# Side-chain changes in a nanobody designed against a DUF86 protein

The target was a DUF86 domain-containing protein from Bacillota, possibly a single domain of it. The site comprised a helical surface and its adjoining loops.

Target sequence: MVKAEVLRKRLEQMNASLNKIKRYKDISLDEFISDDIIQDVVEYNLFIAINMMADIATHIVIDEQLGSVNSMGDAFEILCQKGYISKEEVSLYKNMIGFRNILSHEYVKINKELVYSVAKNNIVDFQKFILFVHENFM

Starting nanobody (VHH) sequence: QVQLVESGGGLVQPGGSLRLSCAASGFTFSDYIMTWVRQAPGKGPEWIAVIFLNGRTFRTDSTKGRFTISRDNAKNTLYLQMTSLKPEDTALYYCAKIDTDDSSEFYRGPGTQVTVSS

Co-folded model of the target and the binder:
Amino acid sequence: MVKAEVLRKRLEQMNASLNKIKRYKDISLDEFISDDIIQDVVEYNLFIAINMMADIATHIVIDEQLGSVNSMGDAFEILCQKGYISKEEVSLYKNMIGFRNILSHEYVKINKELVYSVAKNNIVDFQKFILFVHENFM
Amino acid sequence: QVQLVESGGGLVQPGGSLRLSCAASGFTFSDYIMTWVRQAPGKGPEWIAVIFLNGRTFRTDSTKGRFTISRDNAKNTLYLQMTSLKPEDTALYYCAKIDTDDSSEFYRGPGTQVTVSS
Repeated sequence: MVKAEVLRKRLEQMNASLNKIKRYKDISLDEFISDDIIQDVVEYNLFIAINMMADIATHIVIDEQLGSVNSMGDAFEILCQKGYISKEEVSLYKNMIGFRNILSHEYVKINKELVYSVAKNNIVDFQKFILFVHENFM
Repeated sequence: QVQLVESGGGLVQPGGSLRLSCAASGFTFSDYIMTWVRQAPGKGPEWIAVIFLNGRTFRTDSTKGRFTISRDNAKNTLYLQMTSLKPEDTALYYCAKIDTDDSSEFYRGPGTQVTVSS
């Protein structure tokens, strides 16, 4: 019950961030590249969504006593080892963590076309994770 | 120990081609996202290409179809194929290993110099 409420709150935050990104689903690349306010909204909400995804996975692994989590990527490896997600899904989620680390890197400028591509093409992958959590742990 | 060693740089004329290599050791190469970064004189570092775990790649707009990142996991080697080189491509090029955990560490090699000059 307390565990399910913690997951629900994080899923709500994740969905709220995804909805803000989806407001711009029809934006062209040229429009995105030329508007730093839209870039900021999309980048921040991608960062939040990935952090919530990793946090949820960590909570599940700890609360279900599936293993020890030392990093964001560990949670997804453990979920795979326990048969909850596929190897392909692990690569997908770890790629998202890698993208989040590129977003947050202070000294290396992120490519805005990459941000645009993630915002246009990869929202569905966050939604699949939300469905997975809802079906298996809620 | 993690090691990344770049090679293949040098002096080249505008319009020329180079293939950069990054030999990796001390970690399971196939488990990590890899990237190429460049630093031109007097400028900050610029991310130019990344290859993700599923083999998908992205590259910066400024290289617009001229640069291709690839990897050979059997040889623990990352590549950057550069074509149609321009003077503005003159920079120190280095490869980097991107963590897929909550560490912000950005392990990189010492780099290889590319100079495009007529």

Numbering is sequential along each chain and follows no antibody scheme. In the starting model, the binder's CDR1 and CDR2 loops met the target helix around N95 and G98, with CDR2 also reaching target L114. CDR3 extended from target S71 to H105, and the framework lay against target V108 and N111. All structures and effects were computed, not measured experimentally.

Each step was made on the best design so far, called the working design, and compared with it.

## Step 1: N54→D

The predicted effect of N54→D was weaker binding, and the change was dropped. Both residues at this CDR2 position only grazed target N95. Framework contacts from V37 to target V108 and W47 to target L114 disappeared, suggesting that the added charge shifted the binder.

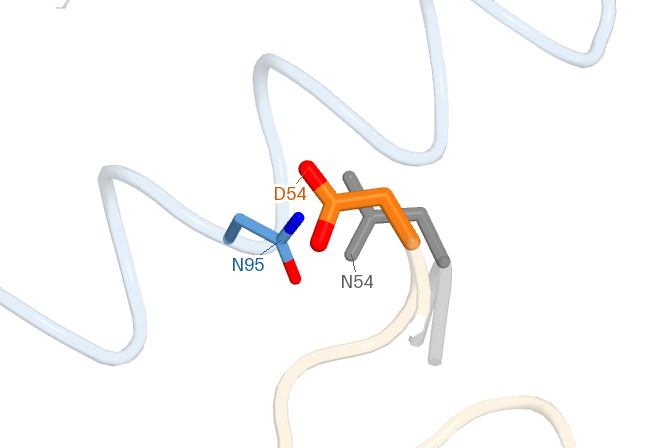
N54→D near target N95, with the old side chain in gray, the new one in orange and the target in blue. Each close-up shows one of several predicted models, with close polar atoms joined by dashes; the text follows the consensus of the predictions, so the two can differ.

## Step 2: F52→T and R59→L

Carrying F52→T and R59→L in CDR2, the binder was predicted to attach less firmly, and neither was kept. F52 had rested against target N95 and L114, whereas the smaller threonine reached only N95. Position 59 remained marginal to target E113. Lost hydrophobic contact was a plausible cause, although the changes were not separated.

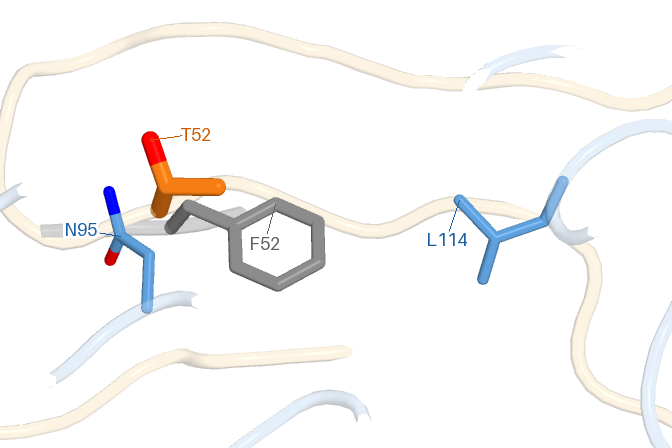
F52→T with target N95 and L114.

## Step 3: I33→V

For predicted binding, I33→V was very harmful and was rejected. I33 in CDR1 had lain against target G98, but the valine variant could not be placed reliably. Glycine leaves the helix surface exposed, and covering it may require isoleucine's extra carbon.

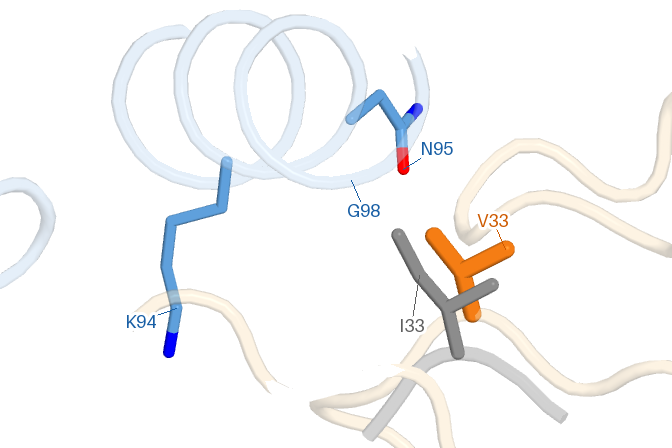
I33→V with target K94, N95 and G98.

## Step 4: I33→S and N54→S

The expected effect of I33→S with N54→S was much weaker binding, so both were discarded. No dependable complex emerged. Small, polar serine probably could not replace I33 against target G98, although a contribution from position 54, near target N95, was not excluded.

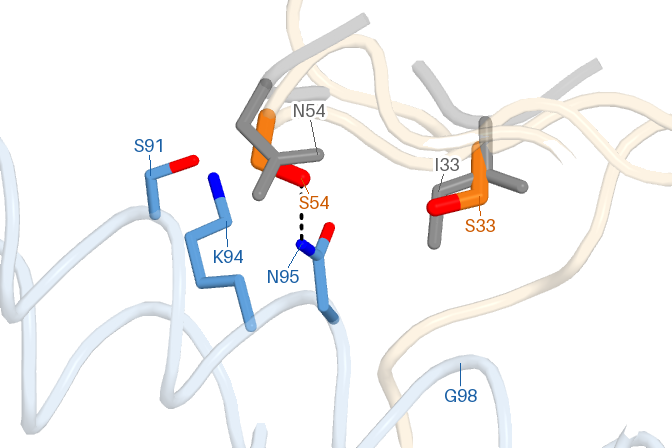
I33→S and N54→S with target S91, K94, N95 and G98.

## Step 5: N54→T and F58→H

With N54→T and F58→H in CDR2, the binder was predicted to attach about as firmly, and the working design stood. T54 met target S91 and hydrogen-bonded to N95. H58 kept phenylalanine's contact with target L114, lost S117, met E113 and hydrogen-bonded to N111 and the L114 backbone. The new bonds may only have repaid the cost of removing water from polar groups.

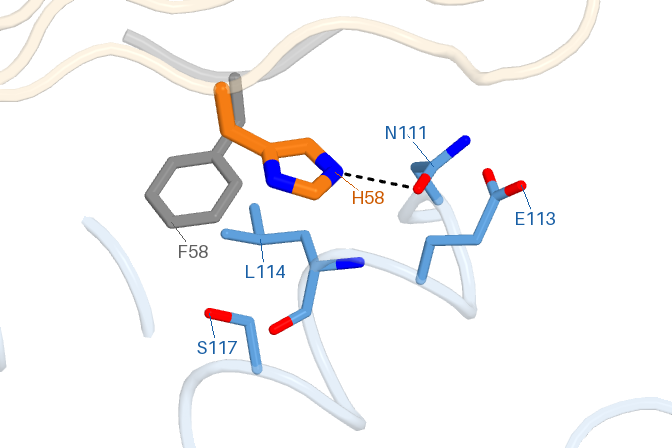
F58→H with target N111, E113, L114 and S117.

## Step 6: D101→Q

For modelled binding, D101→Q in CDR3 was inconsequential and was not adopted. Aspartate had touched target S71 and bonded through its backbone to target N101. Glutamine instead formed hydrogen bonds along target S71 to D74, largely involving backbone atoms, while binder D102 took over the bond to N101. The richer network brought no evident advantage.

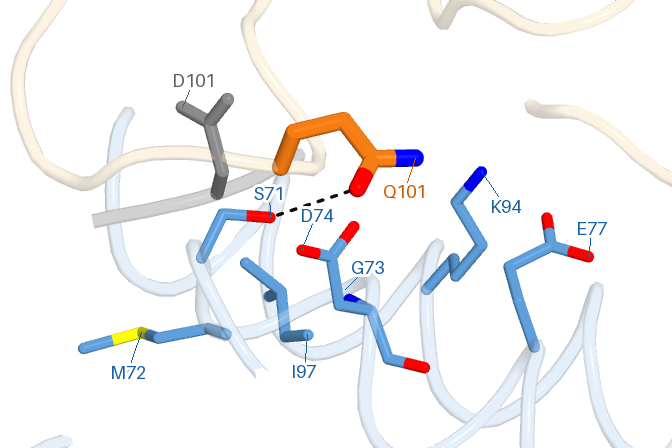
D101→Q with target residues including S71, M72, G73 and D74.

## Step 7: N54→H and F58→S

N54→H with F58→S was predicted to make binding neither stronger nor weaker, and the pair was set aside. H54 skimmed target E88 and S91 instead of N95. S58 gave up phenylalanine's contacts with target L114 and S117, and some framework contacts also vanished. The contacts did not explain why these losses were tolerated.

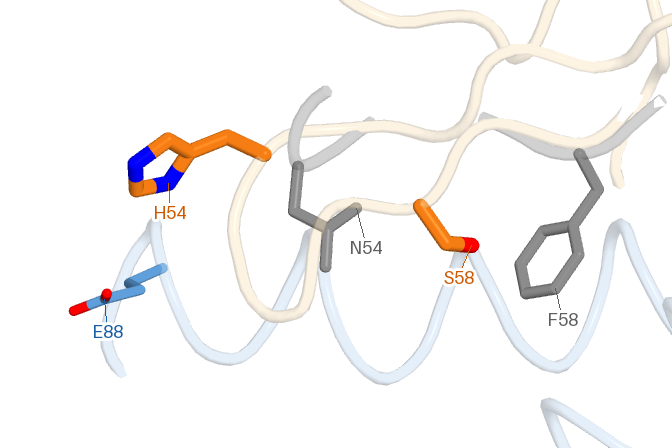
F58→S and N54→H with target E88, the old binder superimposed on the new pose.

## Step 8: F58→V and F106→R

Carrying F58→V and F106→R, the binder was expected to attach far less firmly, and both were rejected. F58 had covered target L114 and S117, and F106 in CDR3 had covered target H105 and V108; the variant had no reliable placement. Because position 58 had tolerated other replacements, charged arginine at 106 was the likelier cause, though it was not tested alone.

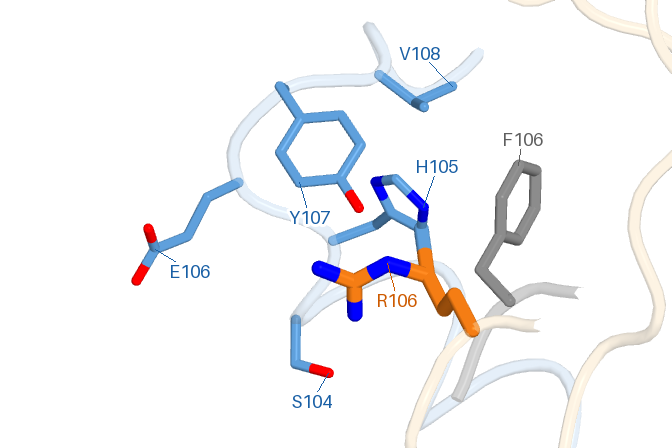
F106→R with target S104 through V108.

## Step 9: L53→N

For computed binding, L53→N in CDR2 was severely harmful, and leucine stayed. It had nestled against target S91, K94 and N95, whereas asparagine left the binding geometry uncertain. Although polar, those target residues offer carbon surfaces, notably the lysine stem, that probably suit a hydrophobic partner.

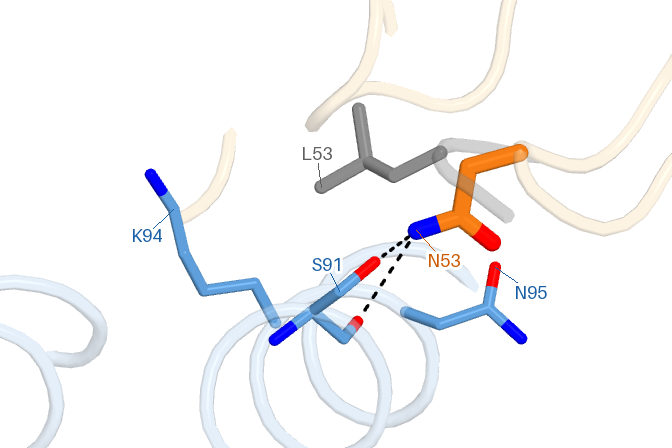
L53→N with target S91, K94 and N95.

## Step 10: F52→W

The predicted effect of F52→W was stronger binding, and it entered the working design. Tryptophan kept the contacts with target N95 and L114 and added F99, suggesting that its larger ring better filled a hydrophobic space between the helices. Framework W47 left target L114, but gained contact with I110 and a backbone hydrogen bond to N111.

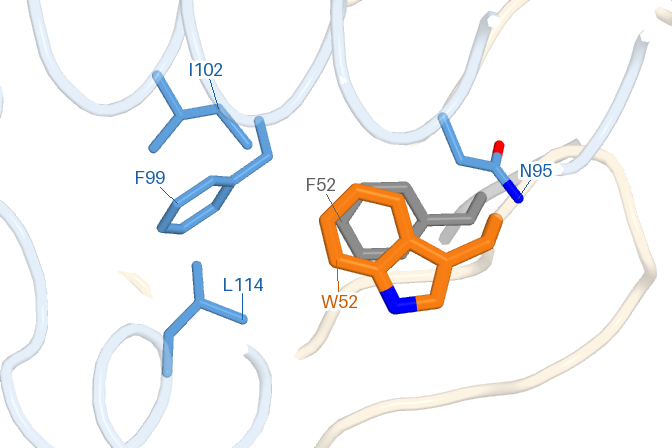
F52→W with target N95, F99, I102 and L114.

## Step 11: N54→D and D101→G

With N54→D and D101→G, the binder was predicted to attach more firmly, and both were carried forward. Position 54, which by now hydrogen-bonded to target N95, kept that bond, and glycine preserved the backbone bond to target N101. These contacts did not explain the gain. N54→D alone had been unfavorable earlier, so either the accompanying glycine or the W52 background may have mattered.

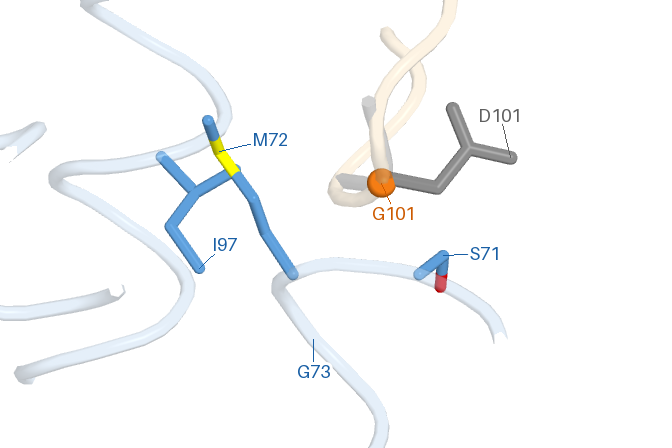
D101→G with target S71, M72, G73 and I97.

## Step 12: R56→N and S104→H

For predicted binding, R56→N with S104→H made little difference, and neither was retained. In CDR2, asparagine lost arginine's salt bridge to target D125. In CDR3, position 104 remained at the fringe of target N101, S104 and H105. The salt bridge may have contributed little, unless histidine offset its loss.

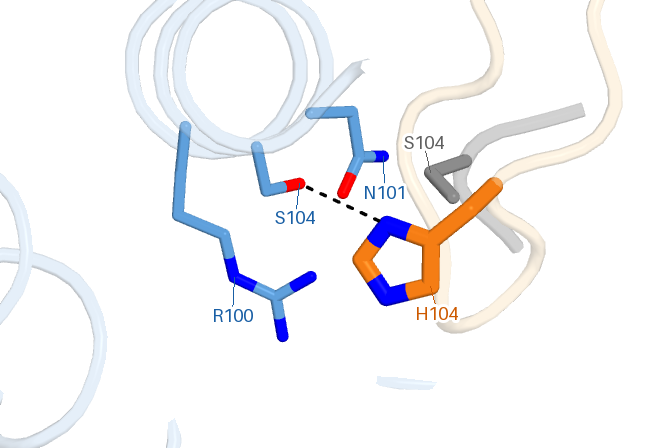
Binder S104→H with target R100, N101 and S104.

## Step 13: L53→Q

The expected effect of L53→Q was much weaker binding, and it was discarded. Glutamine hydrogen-bonded to target N95 but lost leucine's close fit against S91, K94 and N95. Binder W52 also lost target F99, and binder D54 and T100 lost hydrogen bonds. As with asparagine, an amide seemed a poor substitute for nonpolar bulk.

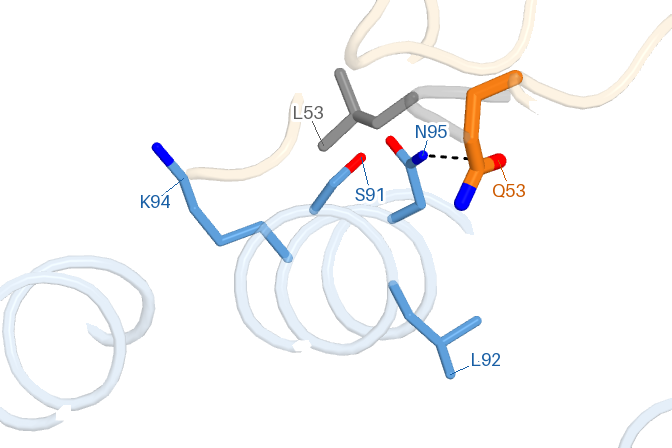
L53→Q with target S91, L92, K94 and N95.

## Step 14: W52→L

Carrying W52→L, the binder was modelled as attaching far less firmly, so tryptophan remained. Leucine held on to target N95 but reached neither F99 nor L114. Together with the threonine and phenylalanine variants, this suggested that the position needed a large ring as well as hydrophobicity.

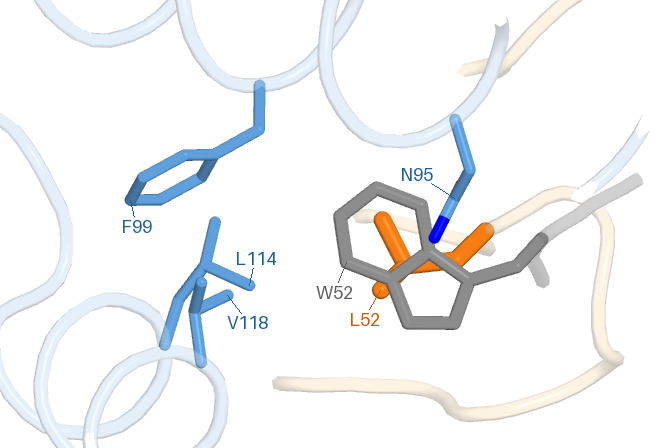
W52→L with target N95, F99, L114 and V118.

## Step 15: V50→L and D99→A

For predicted binding, V50→L with D99→A was beneficial, and both joined the working design. In CDR2, L50 lightly brushed target I102 in addition to L114. In CDR3, A99 kept the backbone bond to target N101. Binder W52 gained target V118 and W47 bonded to the target K109 backbone, while T100 lost its bond to target G73. Better hydrophobic filling or removal of an unneeded charge could have helped, but neither was isolated.

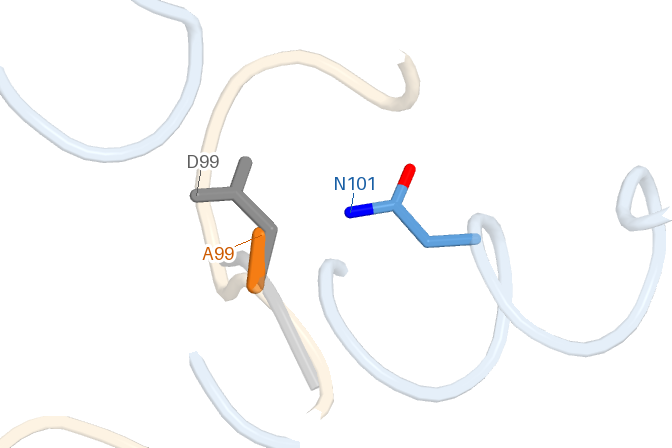
D99→A with target N101.

## Step 16: G101→D

G101→D was expected to leave binding neither stronger nor weaker, and glycine was kept. The restored aspartate added contact with target S71 and retained the backbone bond to target N101. As with glutamine earlier, side-chain identity seemed to matter little, which cautioned against crediting glycine alone for step 11.

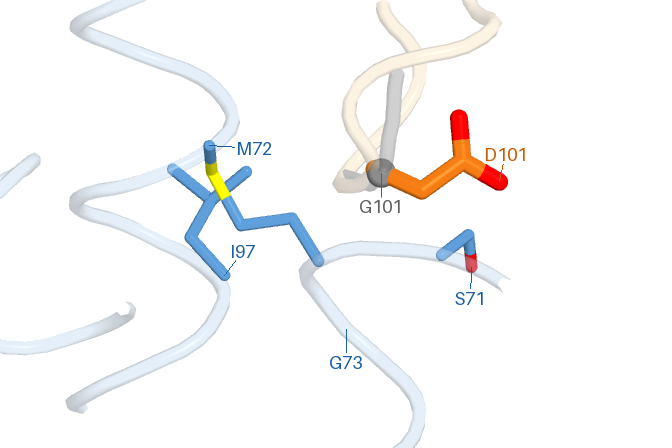
G101→D with target S71, M72, G73 and I97.

## Step 17: D54→Y

With D54→Y, the binder was expected to attach less firmly, and the change was dropped. Aspartate now lay only loosely beside target S91, L92 and N95, whereas tyrosine pressed against E88 and S91. Binder S104 gained a backbone bond to target H105, but W47 lost its own to target N111. The bulky ring may have disturbed the overall fit.

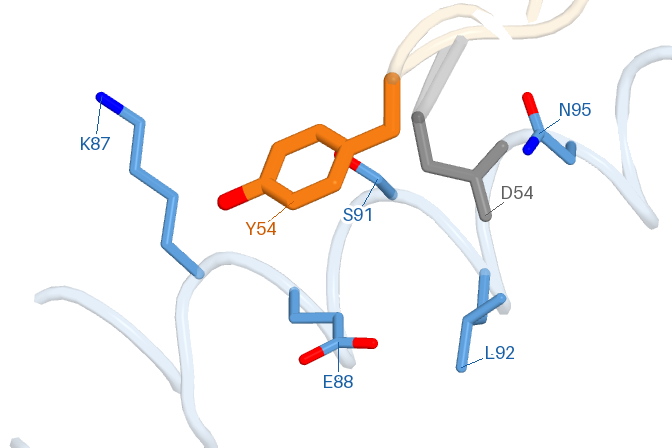
D54→Y with target K87, E88, S91, L92 and N95.

## Step 18: R56→L

For computed binding, R56→L was harmful and was rejected. Arginine had made only glancing contact with target L92, N95, N122 and D125, and leucine made no consistent contact. Since asparagine had been tolerated in step 12, this edge position may prefer a polar residue without requiring a charge.

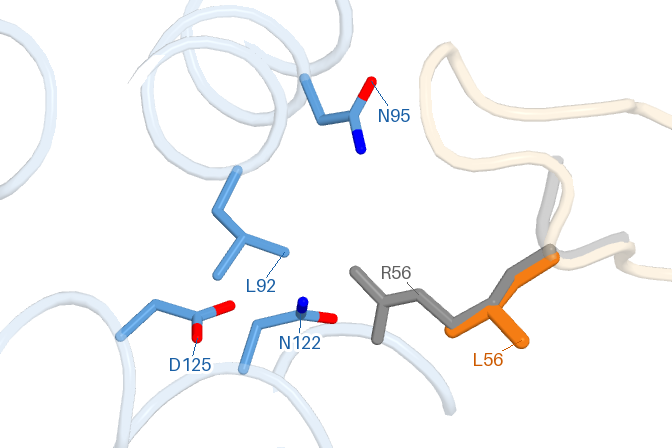
R56→L with target L92, N95, N122 and D125.

## The final design and what the target favored

The best design came from step 15 and carried V50→L, F52→W, N54→D, D99→A and D101→G. Its interface was modelled with confidence, and its predicted binding was far better than that of the starting design.

Final sequence: QVQLVESGGGLVQPGGSLRLSCAASGFTFSDYIMTWVRQAPGKGPEWIALIWLDGRTFRTDSTKGRFTISRDNAKNTLYLQMTSLKPEDTALYYCAKIATGDSSEFYRGPGTQVTVSS

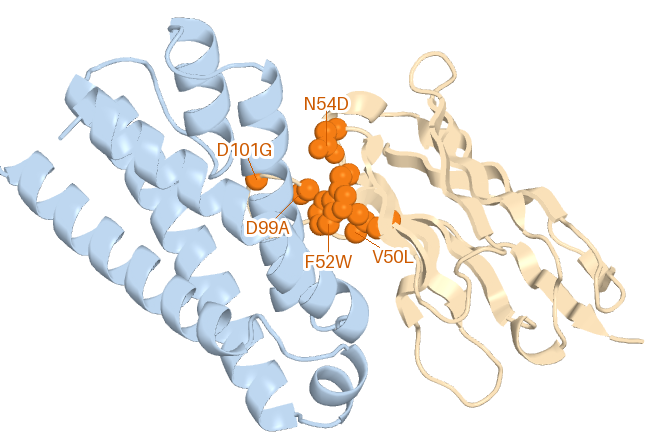
The final complex, with the target in pale blue, the binder in pale orange and side chains that differ from the start as orange spheres.

The predictions favored a closely fitted hydrophobic center on the binder: isoleucine at 33 over target G98, tryptophan at 52 against target F99, L114 and V118, and leucine at 53 along target S91, K94 and N95. Around it, binder W47 and I98 covered target I102 and nearby residues but were never varied. Binder F106, against target H105 and V108, was probably best left aromatic.

Binder positions 99 and 101 bonded to target N101 through their backbones and accepted small side chains. Position 58 tolerated histidine or serine in paired changes, position 56 appeared to suit polar residues, and the value of aspartate at 54 depended on context. The predictions argued against shortening 33 or 52, placing an amide at 53, or introducing tyrosine at 54 or leucine at 56. Extra hydrogen bonds at the margins did not by themselves improve predicted binding.